# A nanobody against a polymer-forming cytoskeletal protein

The starting design is a 125-residue nanobody that lies across the strands and adjoining loops of its target, a polymer-forming cytoskeletal protein from Gammaproteobacteria.

Target sequence: MKRMNVTMQNGSVSIDGRSFTGRSICIIGDKVIVDGVEQAGELVGDIQVKVDGNVESLQTISGDVVANDIGSVTTTSGDVECQSITGNVKTISGDVRSRQIGGSVNTVSGSIKR

Starting nanobody: QVQLVESGGGSVQAGGSLRLSCAASGRTFRLHNTAWFRQAPGKERENVAVINWNGGSTYYAESVKGRFTISRDNAKNTVYLQMNSLKPEDTAVYYCAASSSFYYDPEPESSYDYWGQGTQVTVSS

Structure prediction before any mutation:
């Protein structure tokens, strides 16, 4: 089950105290996939991700993400908190907090807070 | 979402010590950098200290270096400010704040998303 996909501009991603560096960081089931390569170990429980850098695009089903700047955001129920989003935001029920949103905002029931 | 509550303020004579606590709630708090700010009467609010989300990096304003120590206890979801060798000029309302920013060096107040209500520290000579 695909849970999250992060396309990075720069920097690294911390998940469960582990740091991952790459352009494409995906979470499928309990596994982290970096640039197509499955990483050792399994994730346990709810996913919370800290991005130490900037993100080109973020898609999350249920995992929460805290980042600096993000290009575009799509979330089903995961919460996203960041400093700025330059592009579009689409959410079903996940909350999104960002000081600036440069593109369009589409939500079904998720809260958008600036 | 994150909520912050400060405690530990009070009155103390110059040269004394106080430890402030910032108790946090919210499932993403541990992913935020946390800072202490202070505002003395008639002055702009200023950054005092910052600790990054994982506790690996800290920053201190020049006026408090060597006297104040910021730390965090992830098990208690709490950030502390140990204030030693207090001076009358340290008298202020101290605020805890949290930011989603990657950077932990002094950032504008506007980068801090969550703020506590503040705790008064009074240092008498």
């Amino acid at each position: 089950m695909k849970r999250m996909n992060v396309t990075m501009q720069n920097g690294s991603v911390s998940i469960d105290g582990r740091s991952f560096t790459g352009r494409s960081i995906c979470i499928i089931g309990d596994k982290v996939i970096v640039d197509g390569v499955e990483q050792a170990g399994e994730l346990v429980g709810d996913i919370q991700v800290k991005v130490d850098g900037n993100v080109e695009s973020l898609q999350t089903i249920s995992g929460d993400v805290v980042a600096n700047d993000i290009g575009s955001v799509t979330t089903t129920s995961g919460d996203v908190e960041c400093q700025s989003i330059t592009g579009n935001v689409k959410t079903i029920s996940g909350d999104v907090r960002s000081r600036q949103i440069g593109g369009s905002v589409n939500t079904v029931s998720g809260s958008i807070k600036r | 979402q994150v909520q912050l509550v400060e405690s530990g303020g009070g009155s103390v004579q110059a040269g004394g010590s106080l430890r402030l606590s910032c108790a946090a709630s919210g499932r993403t708090f541990r992913l935020h950098n946390t800072a202490w700010f202070r505002q003395a009467p008639g002055k702009e609010r200023e950054n005092v200290a910052v600790i990054n989300w994982n506790g690996g990096s800290t920053y201190y304003a020049e006026s408090v270096k060597g006297r104040f120590t910021i730390s965090r206890d992830n098990a208690k979801n709490t950030v502390y400010l140990q204030m030693n060798s207090l001076k009358p000029e340290d008298t202020a309302v101290y605020y805890c704040a949290a930011s989603s920013s990657f950077y932990y060096d002094p950032e504008p107040e506007s980068s801090y998303d969550y703020w506590g209500q503040g705790t008064q520290v009074t240092v008498s000579s």

Residues are numbered sequentially along each chain, not by an antibody scheme. The nanobody's CDR1 loop covers target Gln48, Lys50, Asp64 and Val66 and reaches Asp79 and Glu81. Its CDR2 rests Trp53 against target Ser14 and Lys50, while CDR3 runs from target Lys50 and Asn68 past Gln83 to Arg97 and Arg99.

All structures and effects on binding here are computational predictions, not measurements. Each candidate is compared with the parent, meaning the best design so far, and mutations always refer to the nanobody.

## The CDR3 and CDR1 loops

Would Ser99Asp with Pro108Glu be a step backward for this binder? Yes, predicted binding worsens. Both sit in CDR3, where Ser99 only grazes target Gln83 and Pro108 has no lasting contact. The candidate cannot be placed reliably on the target, and the old contacts do not explain why. Added negative charge or the loss of a loop-stiffening proline may be responsible.

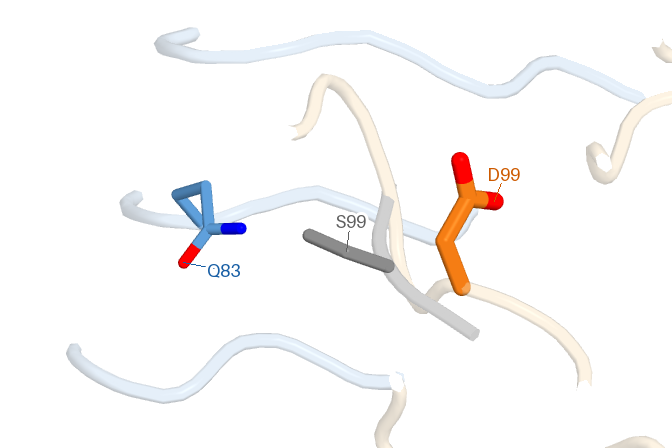
Ser99Asp beside target Gln83, with the old side chain in gray, the new one in orange and target residues in blue. In every panel, a dashed line is a polar contact in that particular model; a bond that most other predictions lack is treated as absent in the text.

How do Arg27Phe and Tyr112Ser alter the way the binder recognises the target? Predicted recognition worsens sharply, leaving no dependable pose. In the parent, CDR1's Arg27 forms salt bridges with target Asp64 and Asp79 and a backbone hydrogen bond to Gln48. CDR3's Tyr112 makes a backbone hydrogen bond to target Arg99. Phenylalanine cannot pair with the aspartates, a plausible cause, though the two mutations cannot be separated.

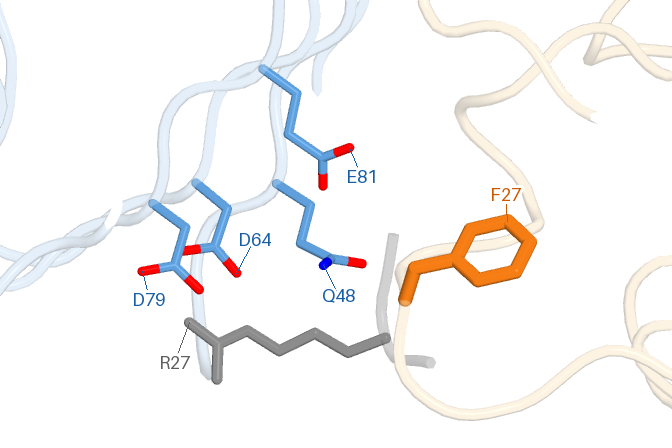
Arg27Phe laid onto the parent's pose, with target Gln48, Asp64, Asp79 and Glu81.

Should Leu31Ile with Tyr112Val be considered a gain-of-binding variant? No, it is predicted to lose much of its binding. CDR1's Leu31 nestles among target Gln48, Lys50 and Val66 and makes a backbone hydrogen bond to Lys50. Both replacements branch next to the main chain, which could disturb that fit or the bond from position 112 to target Arg99. The pose is too uncertain to tell.

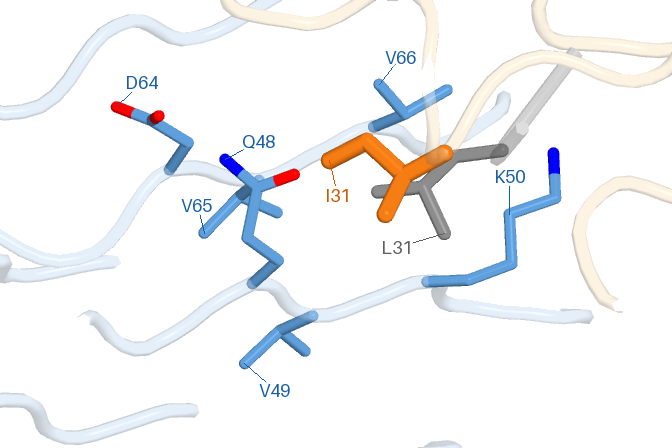
Leu31Ile among target Gln48, Lys50, Asp64 and Val66.

Would Ser101Tyr with Glu109Pro be a step backward? Yes, modelled binding weakens, and no clear placement emerges. In the parent's CDR3, Ser101 lies against target Gln83 and Glu109 just brushes target Arg99. A large ring may crowd the first spot, or proline may bend the loop unfavorably at the second.

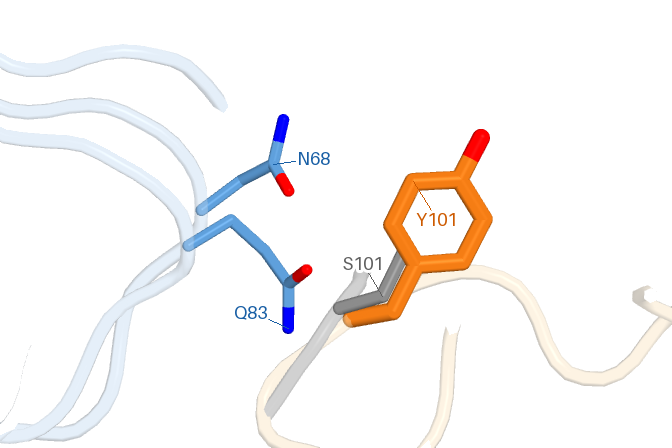
Ser101Tyr near target Asn68 and Gln83.

## Around target Val66, Glu81 and Gln83

How does His32Ser alter recognition of the target? Recognition is predicted to be far poorer, with no settled pose. CDR1's His32 leans on target Val66 and hydrogen-bonds to Glu81. Serine is polar too, but probably too short to do both jobs. Because this mutation comes alone, it shows that the prediction depends heavily on position 32.

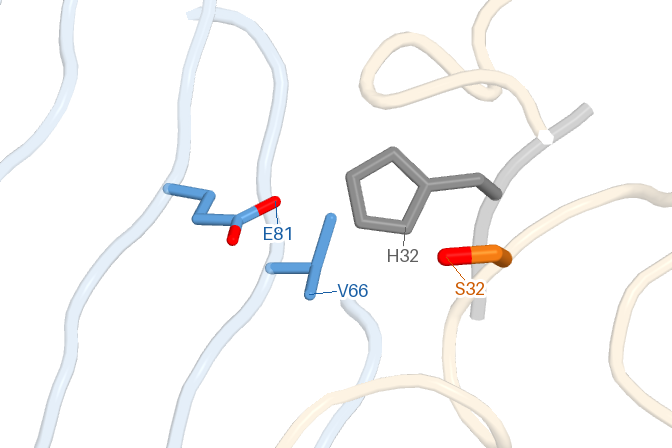
His32Ser beside target Val66 and Glu81.

Should Ser99Gly with Glu109Ser be considered a gain-of-binding variant? No, it is expected to lose binding, and its position on the target becomes uncertain. The original CDR3 residues only skim target Gln83 and Arg99, respectively, so direct contacts explain little. One or both may help to hold the loop in shape.

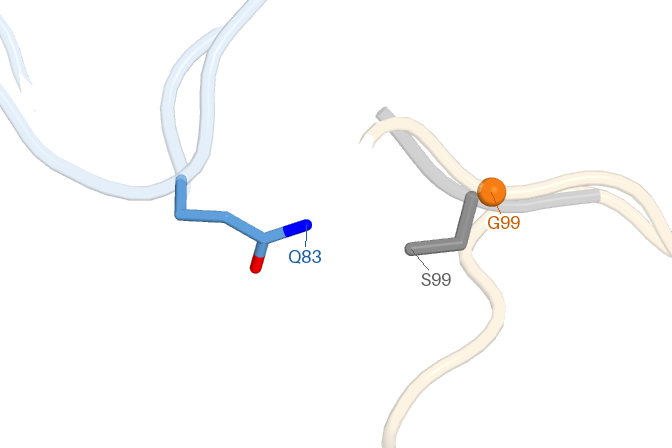
Ser99Gly next to target Gln83.

Would Leu31Val be a step backward? Yes, a large one in predicted binding, with no trustworthy pose. Valine is still hydrophobic, but it is shorter and branches earlier, so it likely fits poorly among target Gln48, Lys50 and Val66. Together with the earlier isoleucine candidate, this suggests that leucine's shape matters as well as its greasiness.

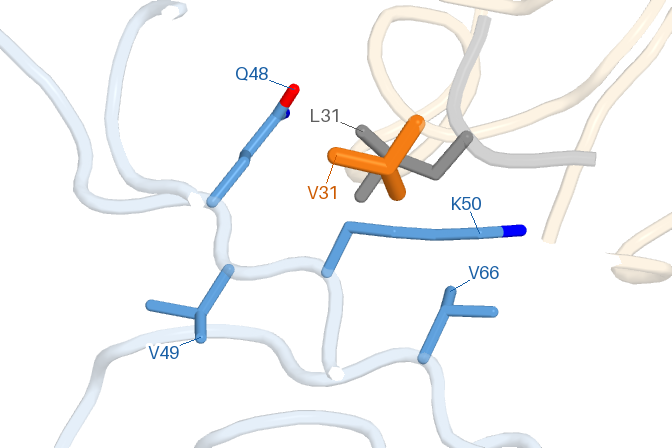
Leu31Val among target Gln48, Val49, Lys50 and Val66.

## The end of CDR3 and the target's arginines

How does Ser111Gly alter recognition? Predicted recognition is essentially unchanged, so the parent stays. CDR3's Ser111 makes backbone hydrogen bonds to target Gln83 and Arg99, whereas glycine keeps only a faint touch on Arg99.

Other contacts shift too. Binder Phe102 leaves target Asn68 to rest against Lys50 and Val51, and binder Tyr103 gains a hydrogen bond to target Asp52. Binder His32 and Ser100 slip off target Val66 and Cys82, respectively. The gains and losses appear to cancel.

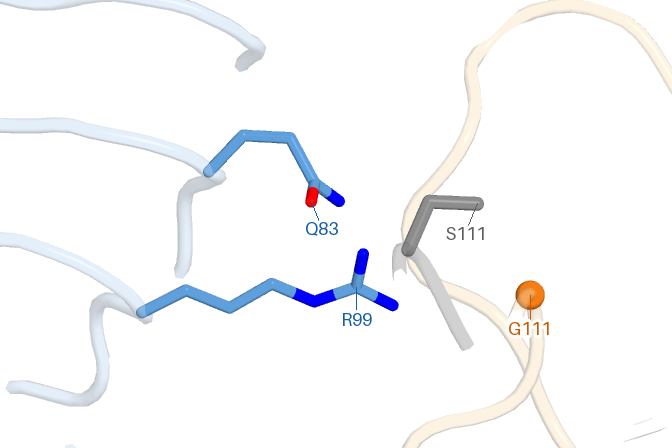
Ser111Gly beside target Gln83 and Arg99.

Should Ser101Tyr with Tyr114Thr be considered a gain-of-binding variant? No, computed binding falls steeply, and the complex is poorly defined. CDR3's Tyr114 hydrogen-bonds to target Glu81 and lies against both Glu81 and Arg97, a reach that threonine probably lacks. Tyrosine at 101, beside target Gln83, again appears in a weaker candidate, but again with another mutation that may be to blame.

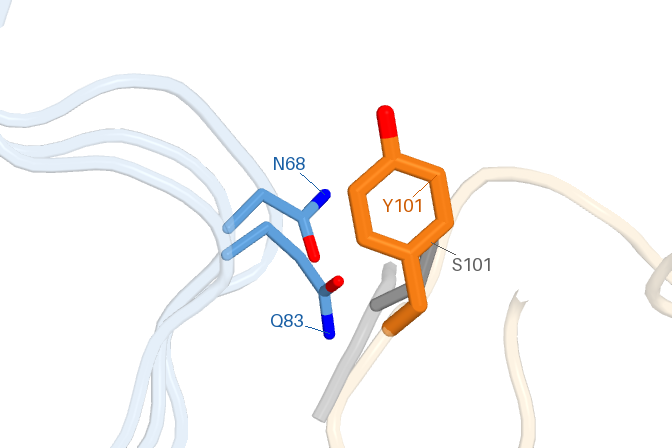
Ser101Tyr close to target Asn68 and Gln83.

Would Tyr112His be a step backward? No, the prediction is more like standing still, and the parent is kept. The backbone hydrogen bond to target Arg99 fades to a glancing contact. Neither that bond nor the tyrosine itself seems essential.

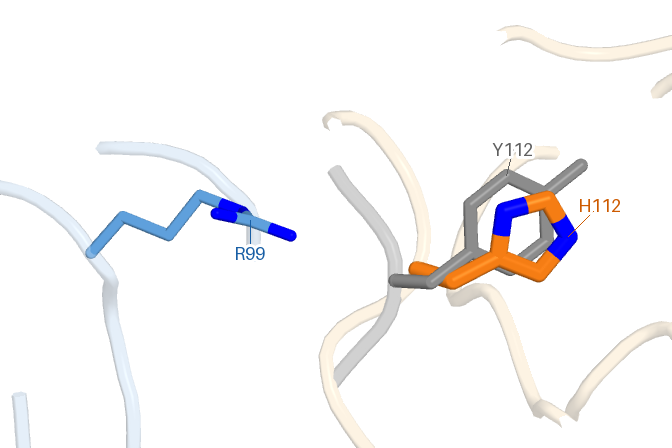
Tyr112His next to target Arg99.

How do Trp53Tyr and Tyr114His alter recognition? Modelled recognition stays about level, and neither mutation is carried forward. In CDR2, the smaller Tyr53 keeps contact with target Lys50 but loses Ser14. His114 preserves the hydrogen bond to target Glu81 and the packing against Glu81 and Arg97, suggesting that another polar ring can serve here.

Around target Glu81, binder His32 and Ser100 gain packing, while binder Thr28 loses its hydrogen bond and binder Asp113 brings a like charge close.

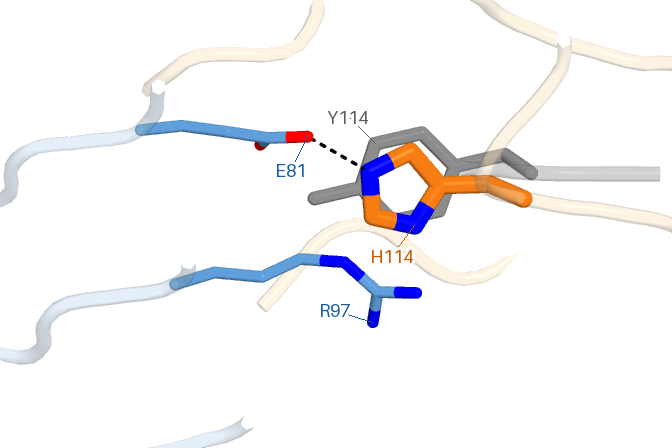
Tyr114His against target Glu81 and Arg97.

## CDR1 and the middle of CDR3

Should His32Tyr with Glu107Leu be considered a gain-of-binding variant? No, predicted binding drops heavily, and no convincing pose remains. CDR3's Glu107 has no persistent target contact, so suspicion falls on position 32, although the pair does not prove it. Tyrosine may be too long to sit on target Val66 and bond to Glu81, much as serine seems too short.

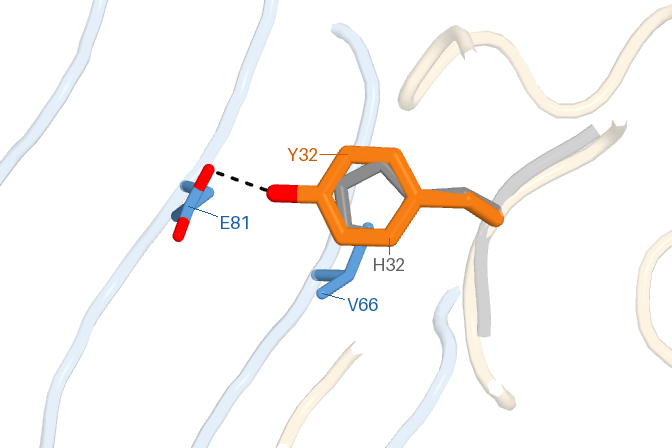
His32Tyr beside target Val66 and Glu81.

Would Thr28Gln with Tyr114Ile be a step backward? Yes, the expected binding is far worse, and the placement is unreliable. CDR1's Thr28 sits against target Asp64 and Val66 and hydrogen-bonds to Glu81. Glutamine puts a longer polar group in that partly hydrophobic spot, while isoleucine removes the ring and hydroxyl with which position 114 meets target Glu81 and Arg97. Either could hurt.

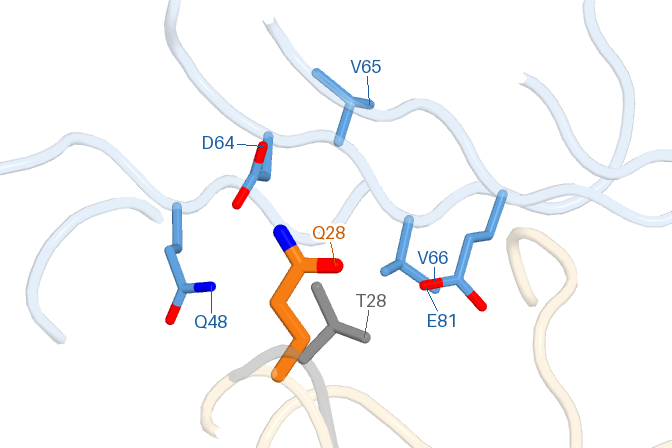
Thr28Gln laid onto the parent's pose, with target Gln48, Asp64, Val66 and Glu81.

How do Thr28Leu and Ser101Gly alter recognition? Predicted recognition improves, and this candidate becomes the parent. Leu28 gives up the hydrogen bond to target Glu81 but stays against Asp64 and Val66, where a larger hydrophobic side chain may fit better. Gly101 only brushes target Lys50, Asn68 and Gln83, and may let CDR3 settle differently. Neither mutation can be credited alone.

Elsewhere, binder Tyr114 gains a hydrogen bond to target Arg97, and binder Asp113 comes close to the like-charged target Glu81. Binder Ser100 loses its packing with target Cys82, Phe102 its packing with target Asp52, and Tyr112 its backbone bond to target Arg99.

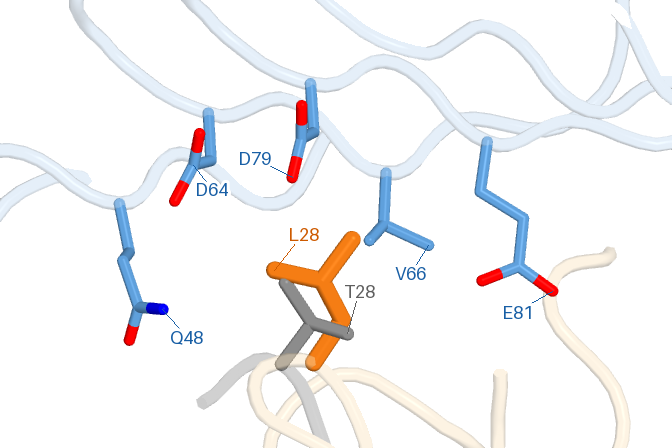
Thr28Leu with target Gln48, Asp64, Val66, Asp79 and Glu81.

Should Leu31Ile with His32Pro be considered a gain-of-binding variant? No, it is computed to bind far less well than the new parent and has no well-defined pose. Isoleucine changes the shape that fits among target Gln48, Lys50 and Val66. Proline cannot supply histidine's hydrogen bond to target Glu81, and it constrains the backbone. Both positions have already proved sensitive on their own.

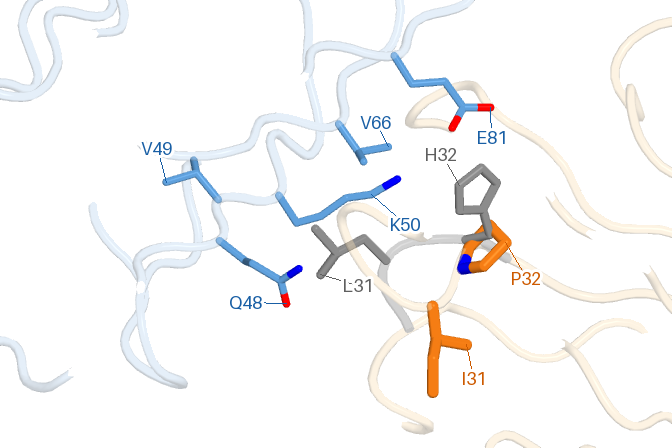
Leu31Ile and His32Pro laid onto the parent's pose, with target Gln48, Lys50, Val66 and Glu81.

## CDR3 from target Asn68 to Arg99

Would Phe102Leu be a step backward? No, it is a predicted step forward and gives the next parent. Phe102 lies against target Gly53, Asn54 and Asn68. Leucine trades Asn54 for Asp52, keeps the others and retains the backbone hydrogen bond to Asn68. This mutation alone accounts for the gain, perhaps because a smaller, more flexible side chain suits this spot better than a flat ring.

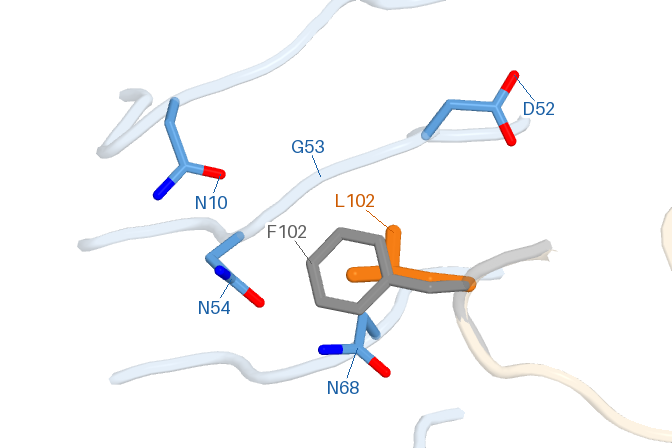
Phe102Leu near target Asp52, Gly53, Asn54 and Asn68.

How do Ser111Thr and Tyr112Gln alter recognition? Predicted recognition improves greatly, and both mutations pass into the parent. Thr111 keeps serine's backbone hydrogen bonds to target Gln83 and Arg99. Gln112 restores a backbone bond to Arg99, which Tyr112 now only grazes. Since these are backbone contacts, the new side chains may act by steadying the loop's shape. That one restored bond hardly explains so large a gain, and each mutation's share is unknown.

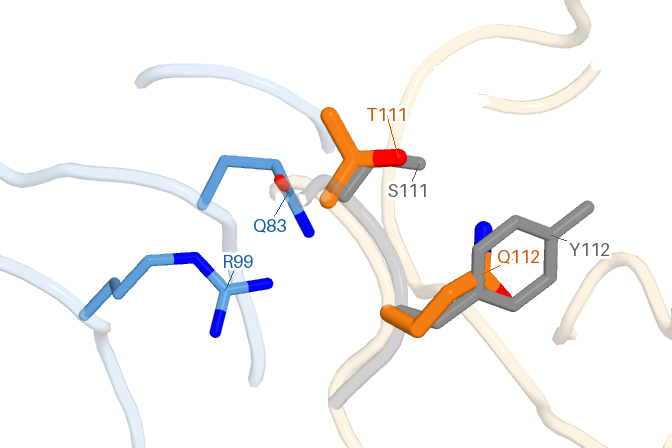
Ser111Thr and Tyr112Gln beside target Gln83 and Arg99.

Should Asp113Asn with Tyr114Asn be considered a gain-of-binding variant? No, it suffers a large predicted loss. Asp113 forms a salt bridge with target Arg99, a hydrogen bond to Gln83 and a backbone bond to Arg97, but neutral Asn113 holds no stable contact. Asn114 loses tyrosine's hydrogen bond to target Glu81 and only skims Arg97.

The disturbance spreads, as binder Leu102 lets go of target Asn68 and Thr111 loses its bond to target Gln83. New contacts from binder Ser99, Ser100 and Tyr103 to target Gln83, Ala67 and Arg99, respectively, do not compensate. Losing the charge and the ring together seems to unseat much of CDR3.

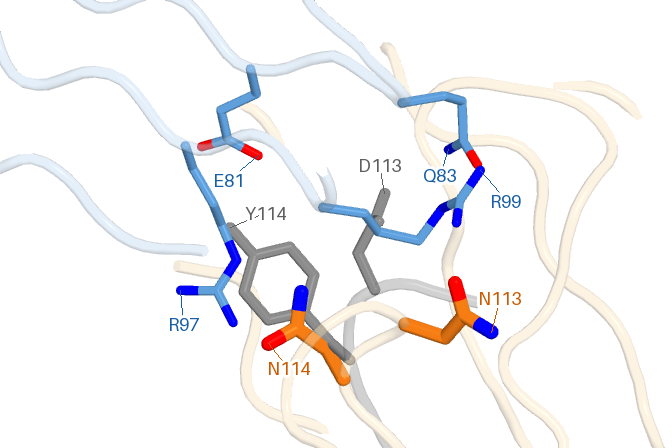
Asp113Asn and Tyr114Asn with target Glu81, Gln83, Arg97 and Arg99.

## What this target wants from a binder

The best design carries Thr28Leu, Ser101Gly, Phe102Leu, Ser111Thr and Tyr112Gln. It is predicted to bind far better than the starting nanobody, and its interface is modelled with confidence.

Final nanobody: QVQLVESGGGSVQAGGSLRLSCAASGRLFRLHNTAWFRQAPGKERENVAVINWNGGSTYYAESVKGRFTISRDNAKNTVYLQMNSLKPEDTAVYYCAASSGLYYDPEPESTQDYWGQGTQVTVSS

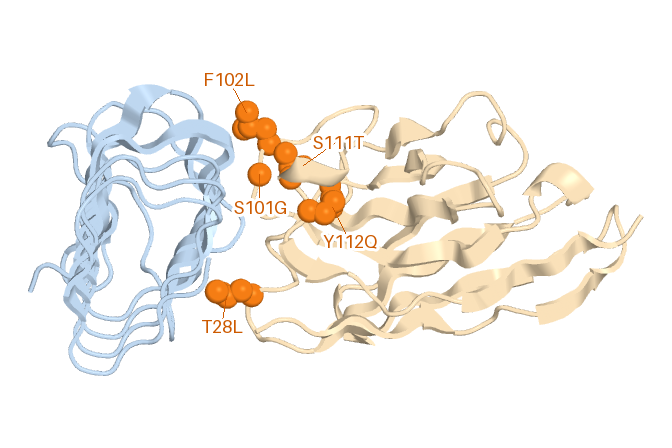
The whole final complex, with the target in pale blue, the binder in pale orange and side chains that differ from the start as orange spheres.

In CDR1, the predictions most clearly favor keeping Leu31 against target Gln48, Lys50 and Val66, and His32 between target Val66 and Glu81. With less direct support, they favor a positive Arg27 facing target Asp64 and Asp79, and a hydrophobic Leu28 over target Val66. Binder Arg30 adds a hydrogen bond to target Gln48, and an aromatic residue at CDR2 position 53 covers target Lys50.

In CDR3, binder Ser100 reaches target Lys50, Cys82 and Gln83. The predictions favor a small residue at 101 and leucine over phenylalanine at 102, beside target Asn68. They also favor backbone bonds from positions 110 to 112 to target Arg99, with Thr111 and Gln112 the best pairing tried. The loop's end does best with a negative Asp113 for target Arg99 and a polar ring, tyrosine or histidine, at 114 for target Glu81 and Arg97.

The clearest things to avoid are valine at 31 and serine at 32. Evidence from paired mutations also argues against other replacements at those positions, bulk at 101, removing the charge at 27 or 113, and removing the ring at 114. Even lightly engaged CDR3 residues such as Ser99 and Glu109 deserve caution, since every candidate that changes them is predicted to bind less well.